The target is a DUF1997 domain-containing protein from an Anaerolineales bacterium.

Target sequence: MDMGRIVQFLPHISMVSANGSHFYRLAYETVELGAYHIRILCDVEAVHDASYELLRFQPVELSPDVPAKAGFNSAVTRGFYRSESYFVSEGEQTRIEYSLQLHADLPTPIALKVVPGSVLNKIAQNITNWRIKEIAGGFIEGSIAYFPQWLHENQFRIS

Starting minibinder sequence: MIKISRDKREKLIVNSSKEPDVLELVFLDLIIAYFLFAESGDEEGAKKVKELIERFQEEFKRLRN

The two are predicted to dock like this:
Amino acid sequence: MDMGRIVQFLPHISMVSANGSHFYRLAYETVELGAYHIRILCDVEAVHDASYELLRFQPVELSPDVPAKAGFNSAVTRGFYRSESYFVSEGEQTRIEYSLQLHADLPTPIALKVVPGSVLNKIAQNITNWRIKEIAGGFIEGSIAYFPQWLHENQFRIS
Amino acid sequence: MIKISRDKREKLIVNSSKEPDVLELVFLDLIIAYFLFAESGDEEGAKKVKELIERFQEEFKRLRN
């Protein structure tokens, strides 16, 4: 299967490694404010029940460790990602019970150290909220028009 | 140190949700799961998550129309 098509719908996120059954290291990568290269690595375990009515991502510790590090206009750190979706069919309706907890502590790039930390935190939080909407919203819009046909007609093979 | 966090808990009914951002987060989780299962060669998991994505896309389309 052509990975280029999947990546069209999932910007900024890549799989660094897969360890064992459903253990993954994910990378979130972006360039912010036109100049700052941010990389956040999340190690997660994907958990589901037999019917896939429950889907959970929970944090785990994978190797190698990734110490937080800042360059002049860059930062890399580990992030925390925990989510849970529980899907319940109720006749004509579907109920979803959802939770999300995410956080990351980014070391401040050297070029930004003159900016007060409270200001940087506000800017970073707004950027993060906007990027979540960009990833999810862009994927939903593309998926409505394109993704179901692609999923239905294609088998996923990774060589 | 720059601190980023988000914490969300929600119950929603797809056809009556007033929080489209939460539905987007649910789709994000499903898409990430699909991506990881496909990339790691878990064809059964990928197929099951694909079915979930397709099911909710159809219900989502009905709600918008």

All structures and binding outcomes here are computed predictions, with no measurements behind them.

The first mutant combines I2V, I13G and V14N in the binder, and the predicted outcome is a steep decline in binding. Originally, I2 and V14 form backbone hydrogen bonds with target L106 and T94 and pack against them, while I13 rests on target Q93. The mutant cannot be placed reliably, so no single substitution can be blamed. The starting sequence remains the working design.

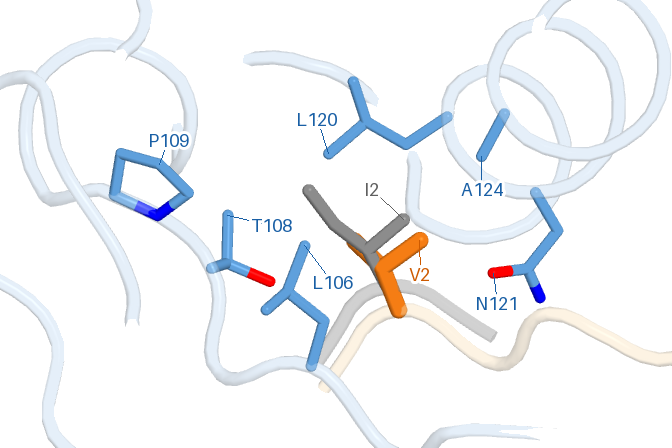
Binder I2V, with the old side chain gray and the new one orange, near target L106, L120 and A124 in blue. Only one of the repeated predictions is pictured each time, with dashes for its possible hydrogen bonds; the discussion ignores those that don't recur across predictions.

Introducing R6K, F37L and F56M sharply decreases predicted affinity. R6 lies against target L102 and I132, F37 against target H22, Y24 and A46, and F56 against target F87 and T94. Losing the aromatic rings may matter, but there is no dependable model of the new complex.

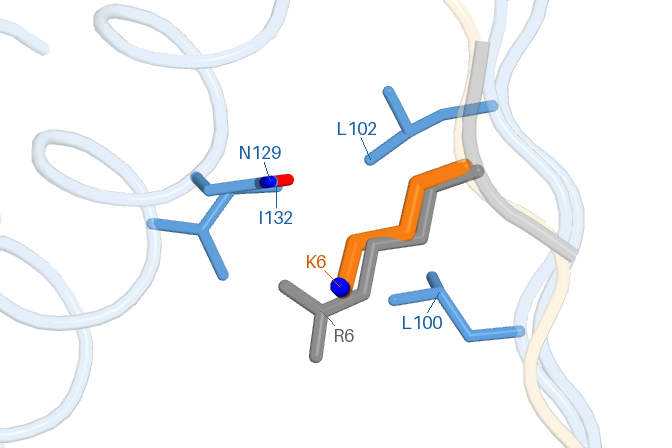
Binder R6K beside target L100, L102, N129 and I132.

With L12F in place, the binder outperforms the working design in the prediction. Like the leucine, F12 pairs with the backbone of target I96 and packs against that residue. The larger ring may cover this hydrophobic spot more fully. L12F is carried forward.

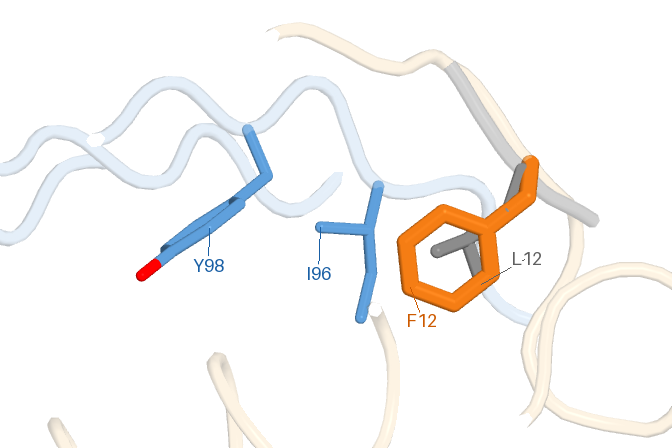
Binder L12F with target I96 and Y98.

Relative to the working design, E10R, I13L and K50R together seem to favor complex formation in the model. R10 keeps the backbone pairing with target Y98, and L13 reaches target R95 as well as Q93. R50 stays against target M3 but loses a hydrogen bond to the backbone of target M1. The credit cannot be divided, and all three are kept.

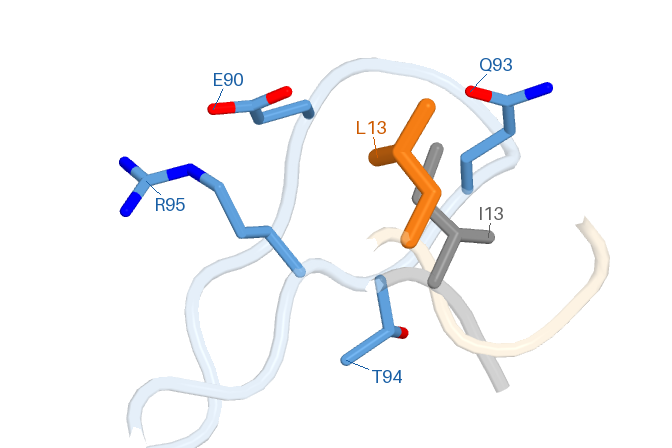
Binder I13L near target Q93, T94 and R95.

R6K, E39W and I53K are together expected to lower affinity. K6 trades target L100 for I132 and a hydrogen bond to N129, W39 adds target M3, and K53 meets target F147. Despite these gains, a charge beside a hydrophobic surface may be costly, as may binder I31 losing target L10. The mutant is dropped.

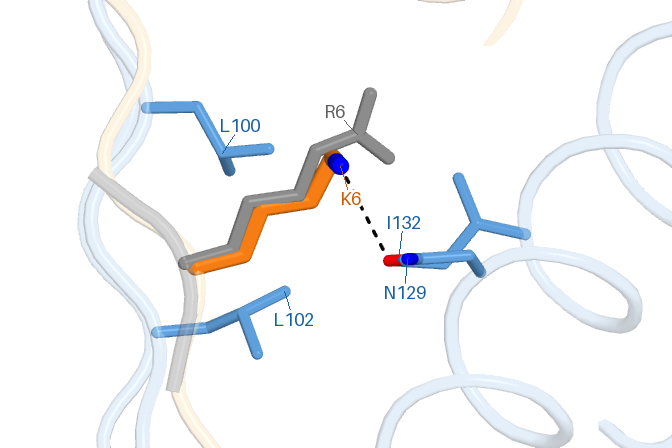
Binder R6K among target L100, L102, N129 and I132.

The binder receives R6I, V26Y and F35I, and the predicted outcome is a large decline. Position 6 keeps its backbone pairing with target L102, and Y26 exchanges target Y98 for S85. F35 spans target V7, L10, S14 and M15, of which isoleucine retains only V7. That shrunken hydrophobic footprint is one plausible cause.

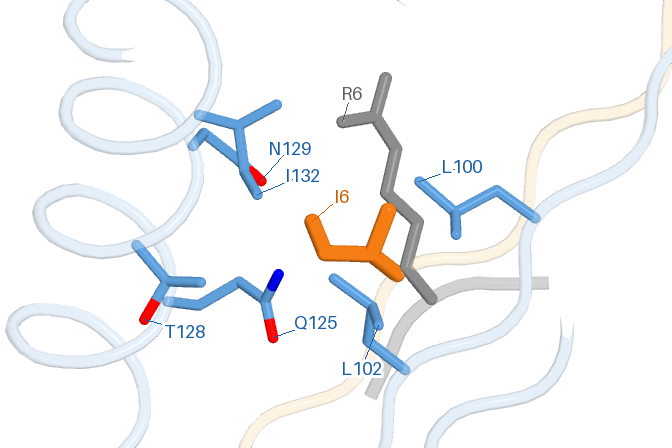
Binder R6I with target L102, T128 and I132.

Introducing K61R decreases predicted affinity. Neither lysine nor arginine holds a consistent target contact from this spot on the binder's second helix, so the contacts do not explain the result.

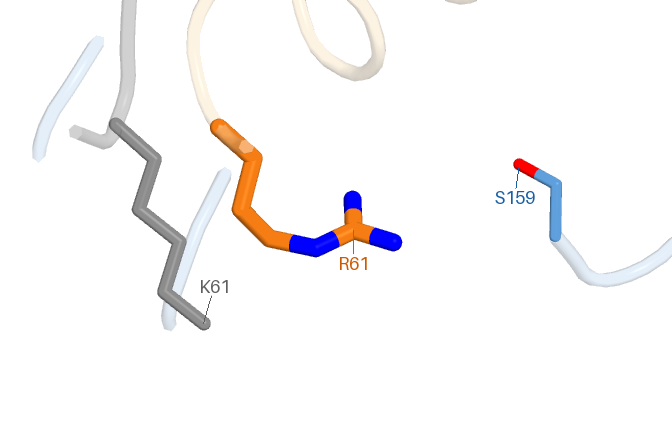
Binder K61R near target S159, with the old binder overlaid on the new pose.

With I31V in place, the binder is predicted to underperform the working design. I31, on the first helix, bridges target L10 and F139. Valine is a carbon smaller and reaches only F139, which suggests that it underfills this hydrophobic space.

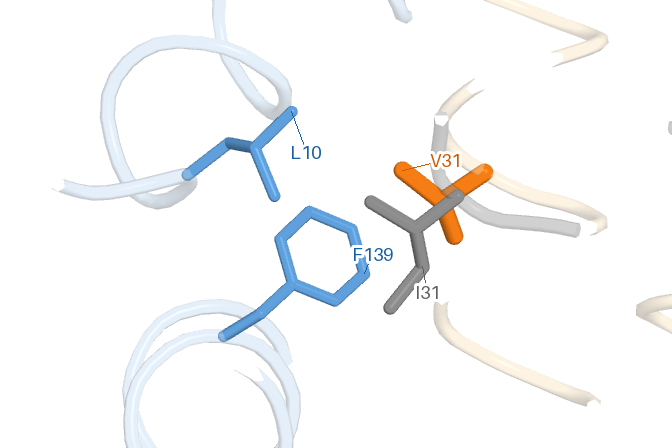
Binder I31V with target L10 and F139.

Relative to the working design, K3Y, L23P and F35I seem to strongly disfavor complex formation, and the prediction yields no trustworthy arrangement. Tyrosine cannot reproduce the salt bridge from K3 to target D105. L23 only grazes target I96, but proline could disrupt the first helix, and the broadly packed F35 ring is again removed. Any of these could contribute.

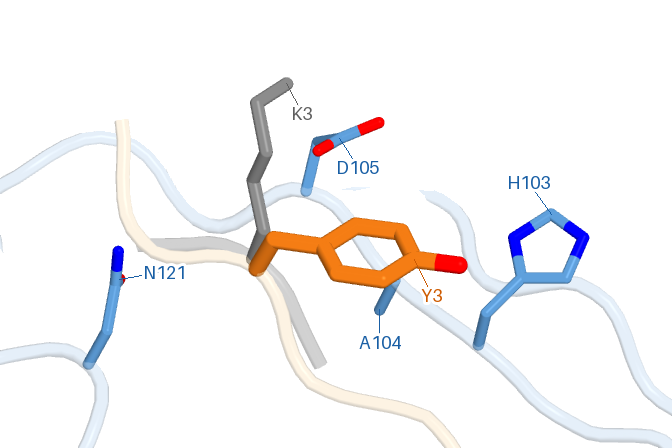
Binder K3Y near target H103, D105 and N121.

I31W, F35L and F56T are together expected to lower affinity greatly. W31 swaps target L10 for F147, L35 retains only target L10, and T56 gives up the ring's packing on target F87 and T94 for glancing contact. Reduced hydrophobic coverage by both helices is a likely factor.

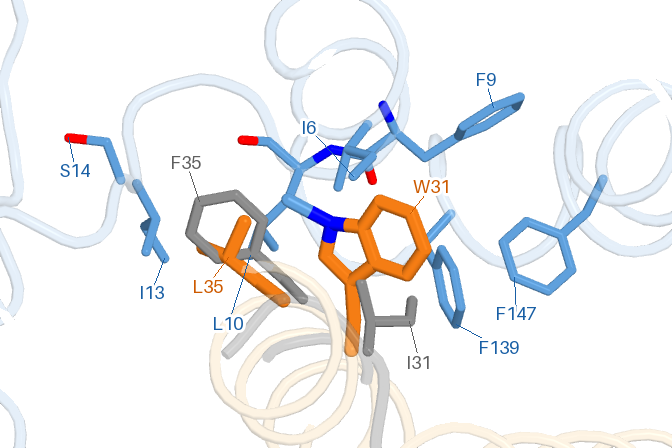
Binder F35L and I31W among target L10, S14, F139 and F147.

A single substitution, Q57M, is made in the binder's second helix, and the predicted outcome is a steep decline. Methionine still packs on target F147 but cannot replace the glutamine's hydrogen bond to target W150. The binder also shifts, and its D29 loses a hydrogen bond to target Y81. The polar side chain may therefore help seat the helices.

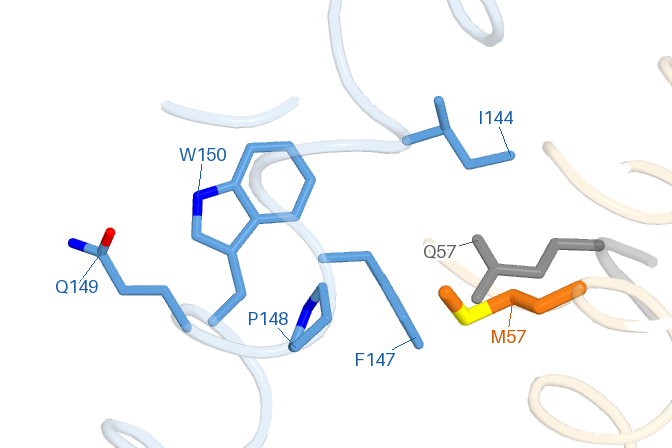
Binder Q57M beside target F147, P148 and W150.

Introducing K61I increases predicted affinity. The lysine has no persistent partner, and isoleucine just brushes target I144. Elsewhere, binder L25 gains target A136, and binder L28 takes over target L10 from binder I31. Since arginine fares worse than lysine, a nonpolar residue may suit this edge, though so light a contact is a weak explanation. K61I joins the working design.

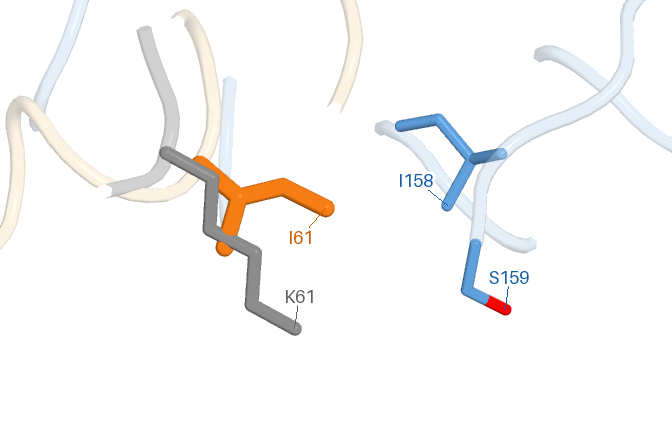
Binder K61I near target I158 and S159, with the old binder overlaid on the new pose.

With F12I, V14R and L25M in place, the binder falls far short of the working design in predicted binding. Positions 12 and 14 lose their backbone hydrogen bonds to target I96 and T94, while M25 keeps target Y98 and I132 but loses A136. The end of the binder's strand appears to peel away, which could account for much of the decline.

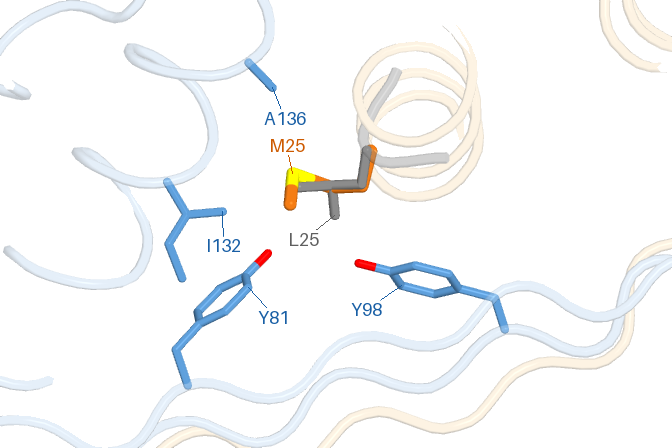
Binder L25M among target Y81, Y98, I132 and A136.

Relative to the working design, R6Y seems to disfavor complex formation in the model. Tyrosine preserves the backbone pairing with target L102 and adds packing on target L100, but lacks the arginine's hydrogen bond to target N129. Binder L25 also loses target I132 and A136, so the rigid ring may fit less well than flexible arginine.

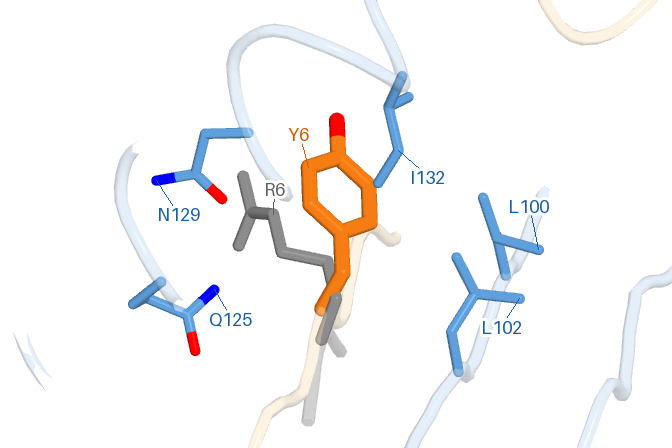
Binder R6Y with target L100, L102, N129 and I132.

K3R, S5G and L36I are together expected to raise affinity. R3 preserves the salt bridge to target D105, and G5 the backbone hydrogen bond to target Q125. The clearest change is at position 36, where leucine touches target H22 and Y24 but isoleucine nestles among target M3, Y24, A46 and F57. That more hydrophobic setting may help, although its effect is not isolated. All three are carried forward.

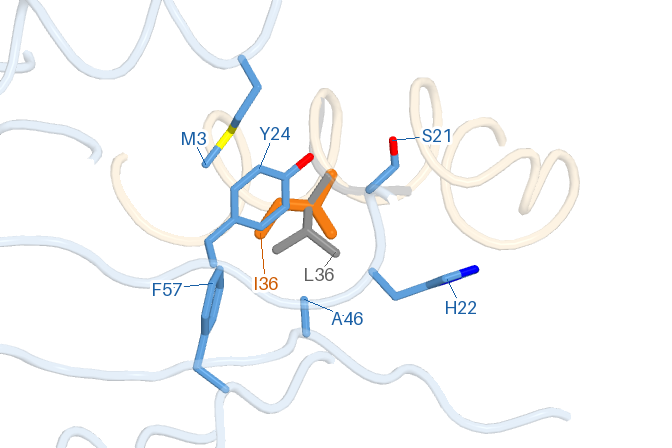
Binder L36I among target M3, H22, Y24, A46 and F57.

The substitution M1F is made in the binder, and the predicted outcome is a decline. Phenylalanine still lies on target D105, L106 and P107 and adds A68, but the backbone hydrogen bond to target T108 disappears. Binder I32 also loses target M3 and I6. The new packing apparently does not offset these losses.

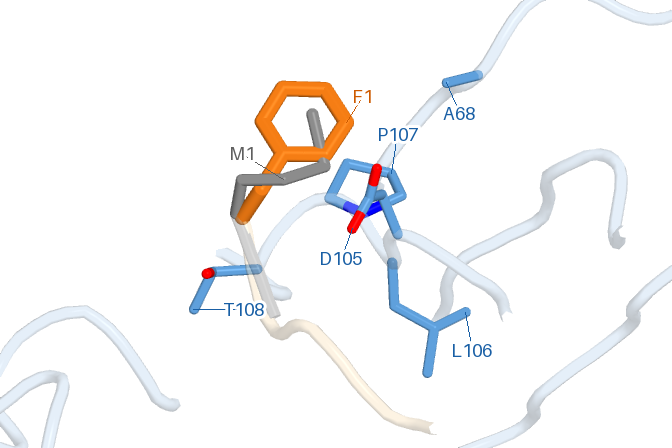
Binder M1F near target A68, P107 and T108.

Introducing R55V greatly decreases predicted affinity. R55, on the second helix, forms a salt bridge with target E53, whereas the short, neutral valine merely skims target T94. Losing the charge pair is the simplest explanation.

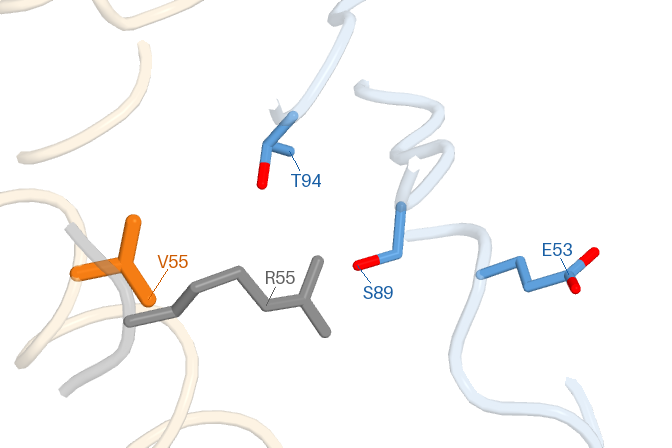
Binder R55V with target E53, S89 and T94.

With F37H in place, the binder is predicted to underperform the working design by a wide margin. F37 packs against target A46, V47, H48 and L55, of which histidine keeps only H48. Binder D29 also loses its hydrogen bond to target Y81. A smaller, polar ring seems poorly suited to this mostly nonpolar patch.

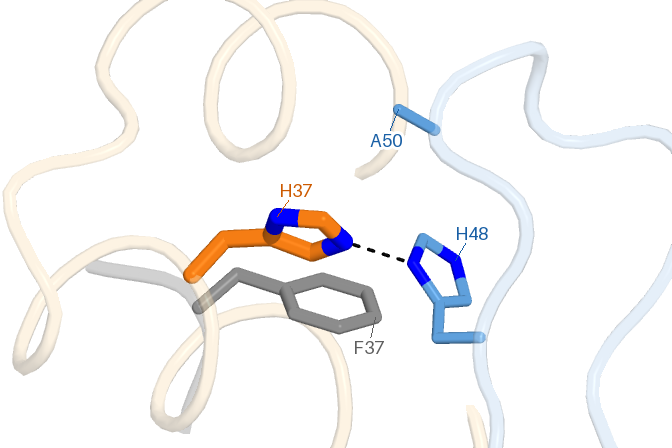
Binder F37H near target H48 and A50, with the old binder overlaid on the new pose.

Relative to the working design, I2Y, V26I and I36Y seem to strongly disfavor the modelled complex. Y2 keeps its backbone pairing but leaves target T108 and L120, while I26 has the same partners as valine. Y36 loses target M3 and F57 and meets target E45. The tyrosines may be too bulky for these sites, and the mutant is dropped.

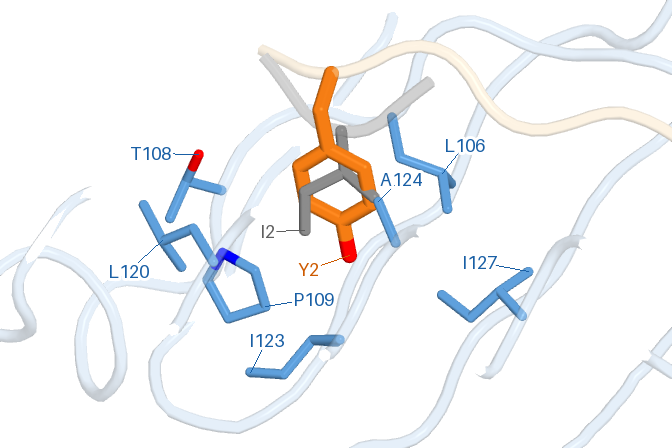
Binder I2Y among target L106, T108, L120 and A124.

The best design overall carries K3R, S5G, E10R, L12F, I13L, L36I, K50R and K61I. It is predicted to bind far better than the start, with a confidently modelled interface.

Final sequence: MIRIGRDKRRKFLVNSSKEPDVLELVFLDLIIAYFIFAESGDEEGAKKVRELIERFQEEFIRLRN

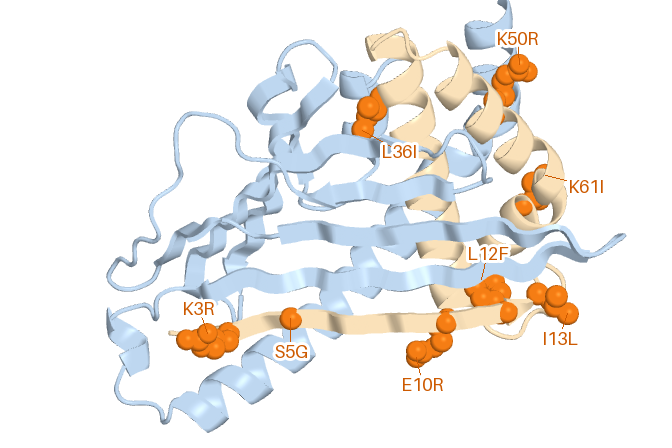
The whole final complex, with the target pale blue, the binder pale orange and side chains that differ from the start as orange spheres.

The predictions favor a binder whose strand pairs, backbone to backbone, with the target from T94 to L106. Along it, they favor methionine at binder position 1, a basic residue at 3 facing target D105, arginine at 6 and phenylalanine at 12. Branched hydrophobic residues at 2 and 14 also look useful, though that evidence comes only from combined substitutions.

On the binder's helices, the predictions favor well-fitted nonpolar side chains: isoleucine at 31, 36 and 61, and phenylalanine at 35, 37 and 56. Of these, only 31, 37 and 61 are tested singly. The favored polar residues are R55 opposite target E53 and Q57 beside target F147, while the unvaried D29 hydrogen bonds to target Y81 and S83.

The changes to avoid are those that shrink the helices' hydrophobic anchors or make them polar, loosen the strand pairing, or remove the salt bridge at binder position 55. Extra bulk is not enough in itself, since aromatic rings at binder positions 1 and 6 find new contacts yet lower predicted affinity.